Designing a minibinder for a Streptomyces acyl carrier protein

The starting design is an 84-residue minibinder that lays its first helix and a loop near its C-terminus against an acyl carrier protein from an unclassified Streptomyces. All complexes here are models, and every binding outcome is predicted from them rather than measured.

Target sequence: MTTTDEDLIRRLMDLIKERIAQAAGIDAGNLEDDVLLFPDLAPDLGIDIDAPDVHTDPQVSLDSLDILDMLVAFEESFGVRYRVAGEGAEAVSPGLIATPRRIASFILSTVPPEQVAAGLRARRPG

Starting design: SRQPRRMIDLLYRIERRYGPEFIAVLRRFAAEHPEAGFTEEHIEAVEAGDPADAAALAELPEETLFGVLRFAIPEFLPGLRYLR

A model of the two together, with the target as the first chain:
């Protein structure tokens, strides 16, 4: 089970990095698993830039539309839900989507592994 | 820069995911912000879901499209309530 999850998280991080590269117009091969995706927004969102699993890269800075576009794409591919505002305080914390590793971990924590695997197969390079 | 087409595409994609719930939010925006020029015609274009027929949406000012998304996003993606 953990070995299968480790394979899925690796594949998710690679897909996330390709999506980010596409959205931001940068080279996916240069993206680290722990790179902070939106450093200009991080202070307002309360993200700890000194956390050991957060690395800064001056060439990486997604804006709000980049982030929205990416999150919508993950809903489409994997069926993840980010909780509609309403009755409860069950909003996704911005820290959970701050790096490729954190996004991948979030998806695996909320979507069954078999559904993640199906989404990864449907996203095969053409 | 290339923001109007991205924002129109996002409206369609969110509608495909949330359906009538999203359409209700768009109607609320139109009622609360009549000065924005976002009308029932635009809402019907989003509901129809055909980008090829989206001429009315393409004529909207960028700030109108931004305003619609800023209004709607806290309802569906509350962690992004600070869209800038």
């Amino acid at each position: 089970m953990t070995t299968t999850d480790e394979d899925l998280i690796r594949r998710l991080m690679d897909l996330i990095k390709e999506r980010i590269a596409q959205a931001a117009g940068i080279d996916a091969g240069n993206l680290e698993d722990d790179v902070l995706l939106f450093p200009d927004l991080a202070p307002d969102l309360g993200i700890d830039i000194d956390a050991p699993d957060v690395h800064t890269d001056p060439q990486v800075s997604l804006d709000s539309l980049d982030i929205l576009d990416m999150l919508v794409a993950f809903e489409e591919s994997f069926g993840v839900r980010y909780r509609v505002a309403g009755e409860g305080a069950e909003a996704v914390s911005p820290g959970l989507i701050a790096t490729p590793r954190r996004i991948a971990s979030f998806i695996l924590s909320t979507v069954p592994p078999e559904q993640v695997a199906a989404g990864l197969r449907a996203r095969r390079p053409g | 820069s290339r923001q109007p087409r991205r924002m129109i595409d996002l409206l369609y994609r969110i509608e495909r995911r949330y359906g009538p719930e999203f359409i209700a939010v768009l109607r609320r925006f139109a009622a609360e912000h009549p000065e924005a020029g976002f009308t029932e015609e635009h809402i019907e274009a989003v509901e129809a879901g055909d980008p090829a027929d989206a001429a009315a949406l393409a004529e909207l000012p960028e700030e109108t499209l931004f305003g619609v998304l800023r209004f709607a996003i806290p309802e569906f993606l509350p962690g992004l309530r600070y869209l800038r």

On the binder's first helix, Arg6, Arg13 and Arg16 form salt bridges with the target's Asp66, Asp69 and Glu76, while Met7 and Leu10 rest on its Leu65. The binder's loop reaches across to the target's Leu45, Leu68 and Tyr82. Each design below is made from the current lead, initially this one, and compared with it.

We begin with isoleucine in place of the binder's Leu77, which lies against the target's Leu68 and Tyr82, and phenylalanine in place of Leu83, which touches the target's Ser64. Predicted binding is stronger, and this becomes the current lead. Ile77 meets the target's Leu71 and Tyr82, and Phe83 adds a contact with its Leu68. The nonpolar surface is probably better covered, though either swap could be responsible.

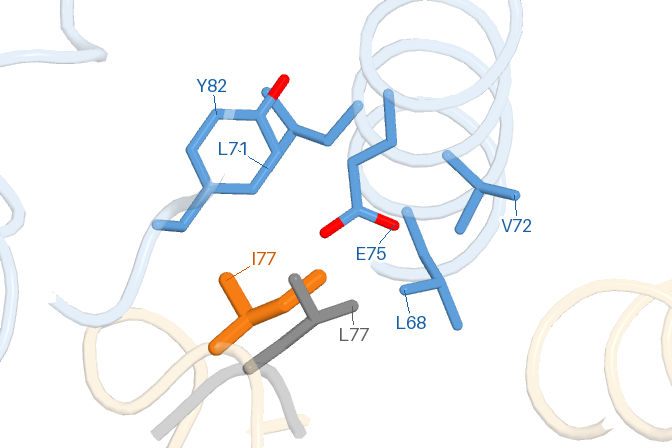
Isoleucine in place of Leu77 near the target's Leu68, Leu71 and Tyr82, with the old side chain gray, the new one orange and target residues blue. Dashes in these pictures mark polar contacts in a single prediction; only those that persist from model to model count as bonds in the text.

Next comes tyrosine in place of the binder's Ile73, a loop residue resting on the target's Leu68. The modelled interface improves, and the swap is carried forward. Tyr73 keeps that contact and hydrogen-bonds to the target's Glu75. A ring tipped with a hydroxyl seems suited to this border between oily and charged surface, although the pose also shifts.

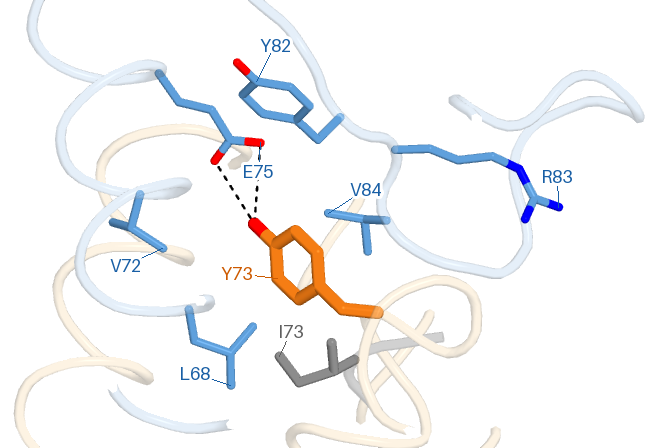
Tyrosine in place of Ile73, with the target's Leu68, Glu75 and Tyr82.

Now consider aspartate in place of the binder's Tyr18, which hydrogen-bonds to the target's Glu75 and leans on its Arg81 and Val84. Predicted binding is about the same, so the current lead stands. Asp18 forms a salt bridge with the target's Arg83, which may offset the loss of the ring.

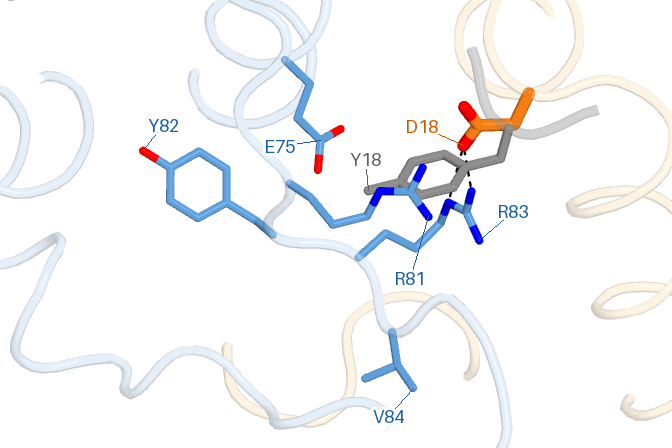
Aspartate in place of Tyr18, with the target's Glu75, Arg81 and Arg83.

Another design has tyrosine in place of the binder's Arg6 and asparagine in place of Arg13. The first arginine pairs with the target's Asp66 and Asp69, the second with Asp69 and Glu76. This is a far poorer predicted binder. Tyr6 still lies on the target's Leu65, but Asn13 only grazes its Val72, and neither can form a salt bridge. Losing positive charge over such an acidic helix is the likely cost.

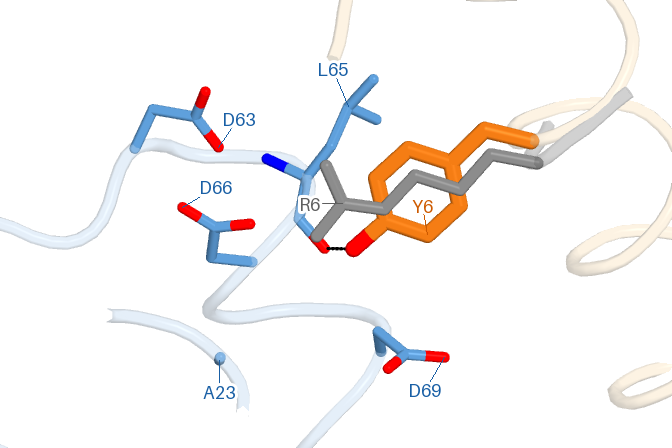
Tyrosine in place of Arg6, with the target's Leu65, Asp66 and Asp69.

Take leucine in place of the binder's Arg17, which hydrogen-bonds to the target backbone at Glu75 and Gly79, together with aspartate in place of Gly79 of the binder, which has no lasting contact. The design outperforms the current lead in silico and replaces it. Leu17 settles against the target's Glu75 and Glu76, Asp79 brushes its Ser64, and the binder's Tyr82 gains contacts with the target's Leu41 and Asp44. Leucine may suit the nonpolar stems of the glutamates, but the two swaps cannot be separated.

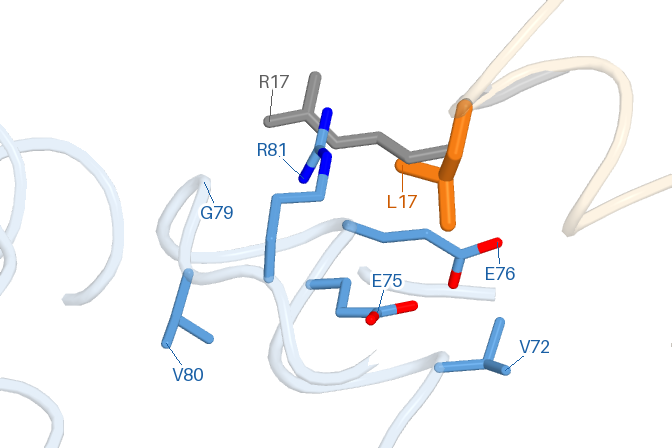
Leucine in place of Arg17, with the target's Val72, Glu75 and Glu76.

In the binder's tail, we try histidine in place of Tyr82, which engages the target's Asp40, Leu41, Asp44 and Ser64, and glutamine in place of Arg84, which skims its Asp63. The prediction hardly moves. Neither new residue holds a contact, suggesting that the tail contributes less than its many neighbours imply.

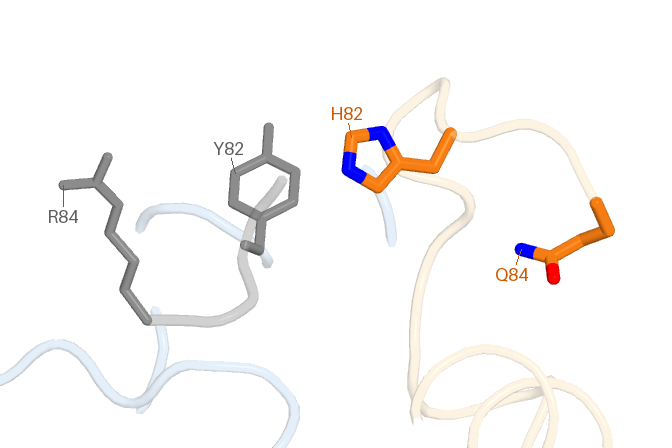
Histidine in place of Tyr82 and glutamine in place of Arg84, with the old binder laid onto the new pose and no target residue close enough to draw.

The following design puts histidine in place of the binder's Tyr73, which touches the target's Leu68, Glu75, Tyr82 and Arg83, and tyrosine in place of the binder's Glu75, which lies on the target's Ala91 and Pro94. There is no clear change in predicted binding. His73 loses steady contact and Tyr75 just reaches the target's Arg83. The pose shifts and the first helix gains contacts, perhaps in compensation.

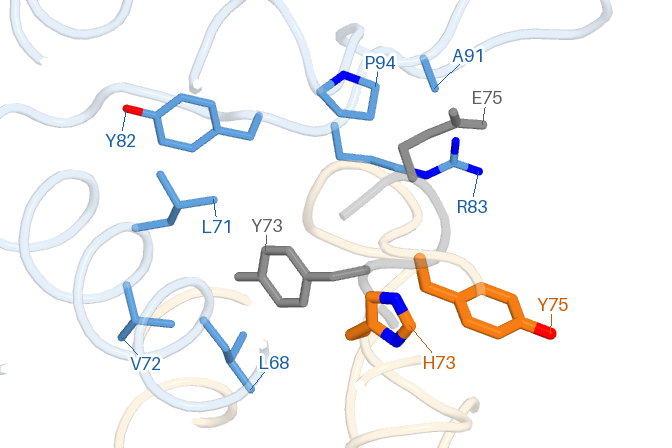
Histidine in place of Tyr73 and tyrosine in place of Glu75, with the target's Leu68, Tyr82, Arg83 and Pro94.

What about alanine in place of the binder's Pro78, which sits against the target's Asp44 and Leu45? The design performs much like the current lead in silico. Ala78 trades that packing for a backbone hydrogen bond to the target's Ser64, so the proline ring appears dispensable.

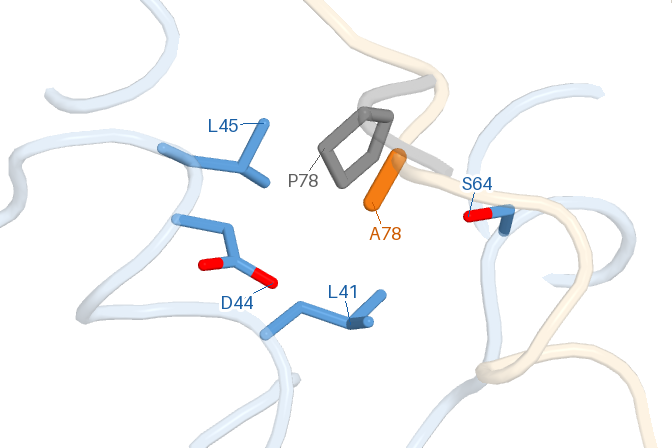
Alanine in place of Pro78, with the target's Asp44, Leu45 and Ser64.

We then pair isoleucine in place of the binder's Leu17, which rests on the target's Glu75 and Glu76, with glutamate in place of Asp79, at the fringe of the target's Ser64. Predicted binding holds level. Ile17 covers the same glutamates and also the target's Arg81, while Glu79 has no stable partner. Both swaps preserve the chemistry, which probably explains the tie.

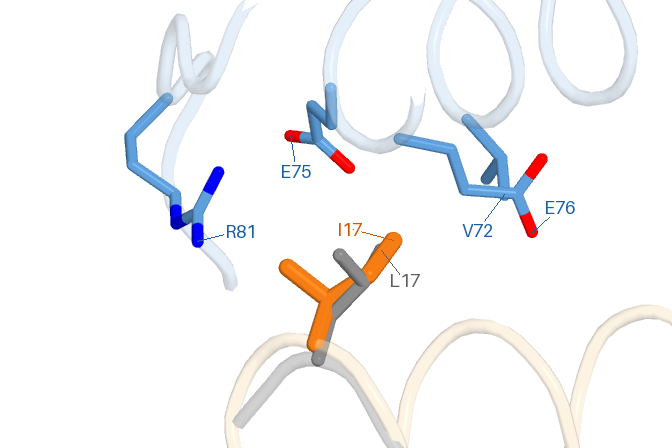
Isoleucine in place of Leu17, with the target's Glu75, Glu76 and Arg81.

On the first helix, consider arginine in place of the binder's Leu10, which covers the target's Leu68 and Val72, and glutamate in place of Tyr18, the hydrogen-bond partner of the target's Glu75. The modelled interface deteriorates sharply. Arg10 bridges to the target's Asp69 but leaves Val72, and Glu18 bridges to its Arg83 but approaches the like charge of Glu75. Since aspartate was tolerated at position 18, suspicion falls on putting charge over the nonpolar patch, though the longer glutamate may also hurt.

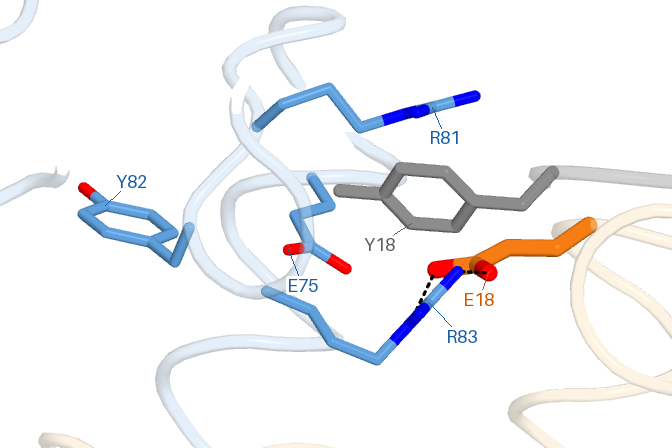
Glutamate in place of Tyr18, with the target's Glu75, Arg81 and Arg83.

Now we have valine in place of the binder's Leu17, on the target's Glu75 and Glu76, and serine in place of Glu21, which lightly touches its Val84 and Gly86. The result is a comparable predicted binder. Val17 keeps both glutamate contacts and adds the target's Arg81, while Ser21 stands clear. Position 17 seems to accept aliphatic side chains of differing size.

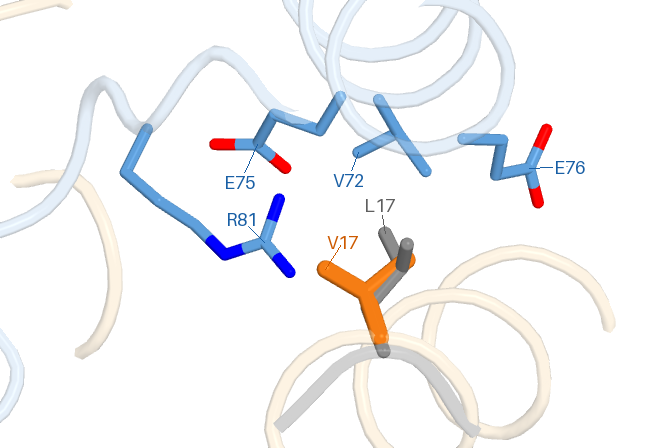
Valine in place of Leu17, with the target's Glu75, Glu76 and Arg81.

The next swap is tryptophan in place of the binder's Ala72, which only brushes the target's Arg83. Predicted binding stays roughly where it was. Trp72 lies against that arginine and hydrogen-bonds to it through the backbone, but the salt bridge from the binder's Arg6 to the target's Asp69 disappears. Gains and losses may cancel.

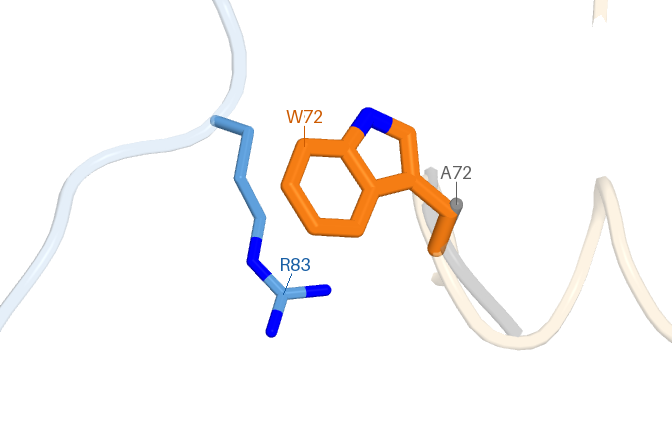
Tryptophan in place of Ala72, with the target's Arg83.

Consider tyrosine in place of the binder's Arg13, which lies over the target's Val72 and pairs with Asp69 and Glu76. The design underperforms in silico. Tyr13 still covers Val72 and hydrogen-bonds to Glu76, but the salt bridges are gone. Because this swap is made alone, it gives good grounds to infer that charge matters here.

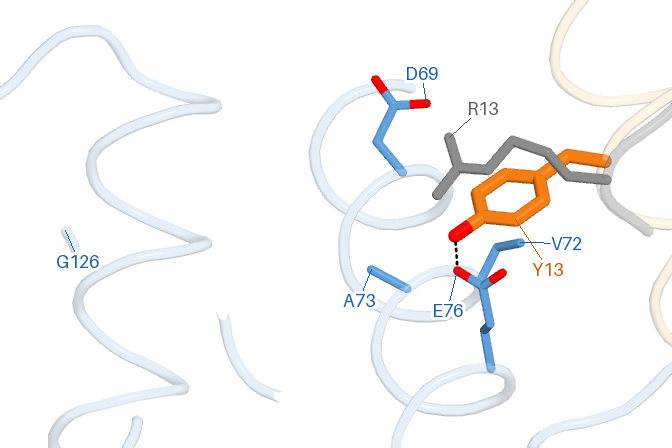
Tyrosine in place of Arg13, with the target's Asp69, Val72 and Glu76.

Another combination is phenylalanine in place of the binder's Met7, which touches the target's Leu65, and histidine in place of Tyr73, which spans its Leu68, Glu75, Tyr82 and Arg83. Predicted binding is much weaker. Phe7 stays on Leu65, while His73 retains only Leu68. The lost tyrosine contacts may matter, yet His73 was tolerated earlier alongside Tyr75, so the rigid ring at position 7 or the pairing could be to blame.

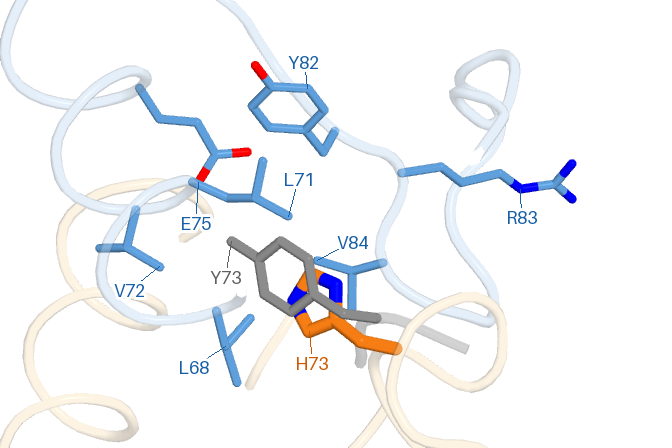
Histidine in place of Tyr73, with the target's Leu68, Glu75, Tyr82 and Arg83.

We turn to valine in place of the binder's Ile14, on the target's Val72, and lysine in place of Leu17, on its Glu75 and Glu76. This makes a poorer predicted binder. Val14 still meets Val72, while Lys17 hydrogen-bonds to the backbone of Glu75 and leaves Glu76, forming no salt bridge. Reduced nonpolar coverage from either swap is a plausible cause.

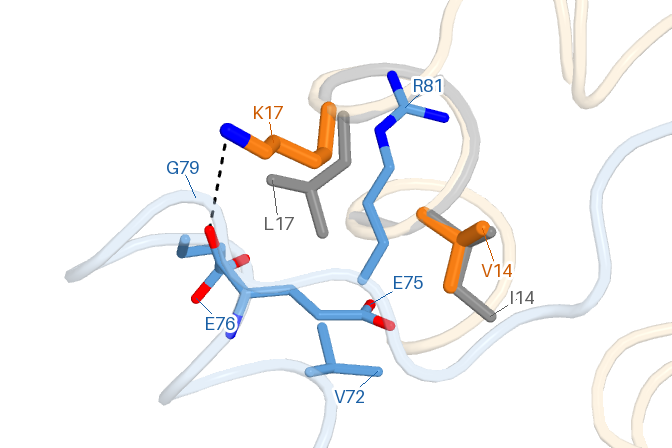
Lysine in place of Leu17 and valine in place of Ile14, with the target's Val72, Glu75 and Glu76.

Now put asparagine in place of both Arg6 and Arg13 of the binder, which between them pair with the target's Asp66, Asp69 and Glu76. The design underperforms by a wide margin in silico. Asn6 has no lasting contact, and Asn13 scarcely reaches the target's Val72. Short neutral amides apparently supply neither the reach nor the charge this face needs.

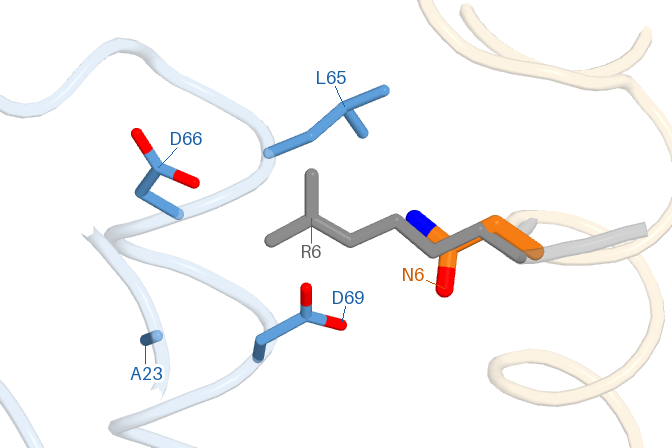
Asparagine in place of Arg6, with the target's Leu65, Asp66 and Asp69.

Back in the loop, we try tyrosine in place of the binder's Phe76, which nestles among the target's Leu71, Tyr82, Val92, Pro94 and Ile97. The modelled interface is about as good as before. Tyr76 keeps these neighbours and hydrogen-bonds to the target backbone at Tyr82 and Val92. Those bonds may merely repay the cost of taking a hydroxyl out of water.

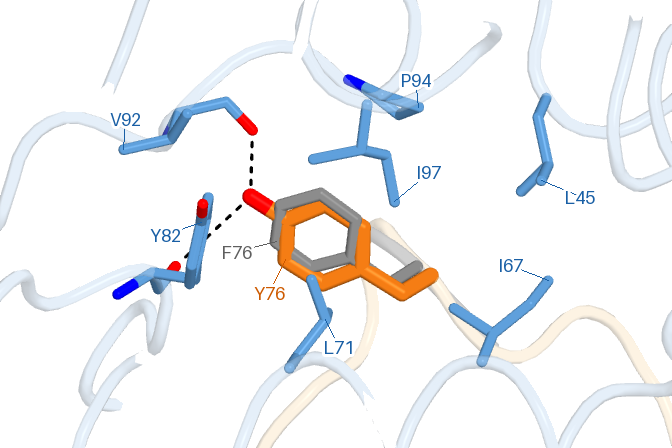
Tyrosine in place of Phe76, with the target's Leu71, Tyr82, Val92, Pro94 and Ile97.

Then comes lysine in place of the binder's Pro78, beside the target's Asp44 and Leu45. Predicted binding is essentially unchanged. Lys78 touches Leu45 without pairing with Asp44, which again suggests a permissive position.

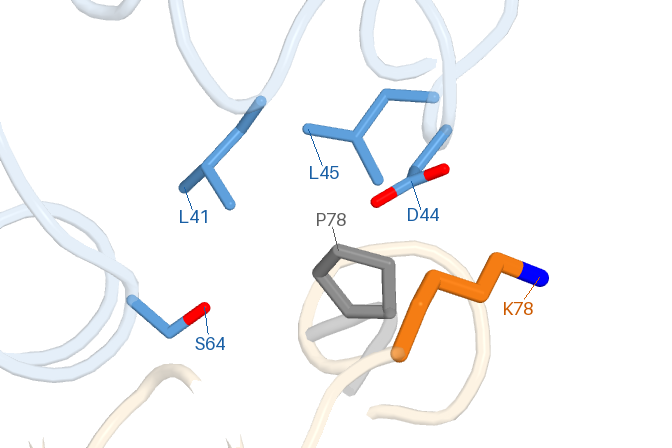
Lysine in place of Pro78, with the target's Asp44 and Leu45.

Consider tyrosine in place of the binder's Phe83, now resting on the target's Leu65, and lysine in place of Arg84, at the edge of its Asp63. The design ties with the current lead in silico. Neither new residue keeps a contact, consistent with a loosely held tail.

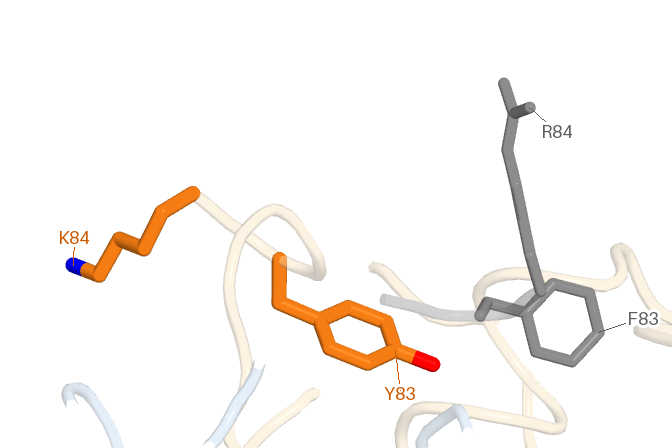
Tyrosine in place of Phe83 and lysine in place of Arg84, with the old binder laid onto the new pose and no target residue close enough to draw.

The best design overall is therefore the current lead, carrying Leu17, Tyr73, Ile77, Asp79 and Phe83. It is a far better predicted binder than the start, and its interface is modelled with confidence.

Final design: SRQPRRMIDLLYRIERLYGPEFIAVLRRFAAEHPEAGFTEEHIEAVEAGDPADAAALAELPEETLFGVLRFAYPEFIPDLRYFR

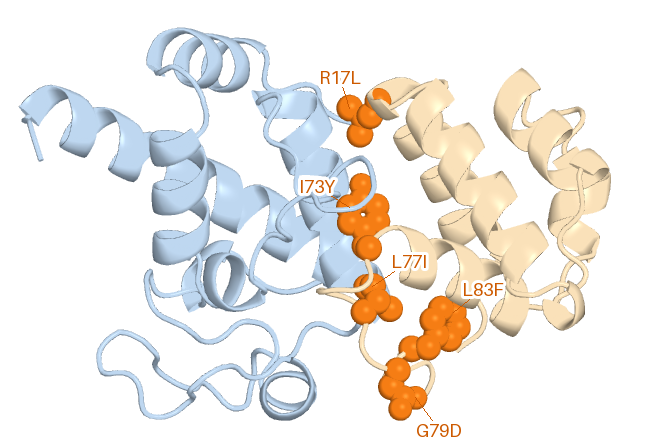
The whole final complex, with the target pale blue, the binder pale orange and side chains that differ from the start as orange spheres.

The predictions favor a binder that matches both the charged and the nonpolar parts of the target's helix. Arginines at binder positions 6 and 13 meet the target's Asp66, Asp69 and Glu76, with the clearest evidence at 13. Beside them, Met7, Leu10 and Ile14 cover the target's Leu65, Leu68 and Val72, and position 17 suits leucine, isoleucine or valine. In the binder's loop, the models favor tyrosine at 73, reaching from the target's Leu68 to its Glu75, and accept phenylalanine or tyrosine at 76, in the pocket around the target's Leu71 and Val92. Ile77 adds nonpolar cover, while position 78 and the tail tolerate variation.

The main thing the predictions warn against is neutralizing the two arginines. Charge at binder position 10, lysine at 17, a smaller residue at 14 and a ring at 7 also call for caution, although each appears only in a paired swap. An extra salt bridge or hydrogen bond does not by itself ensure stronger predicted binding.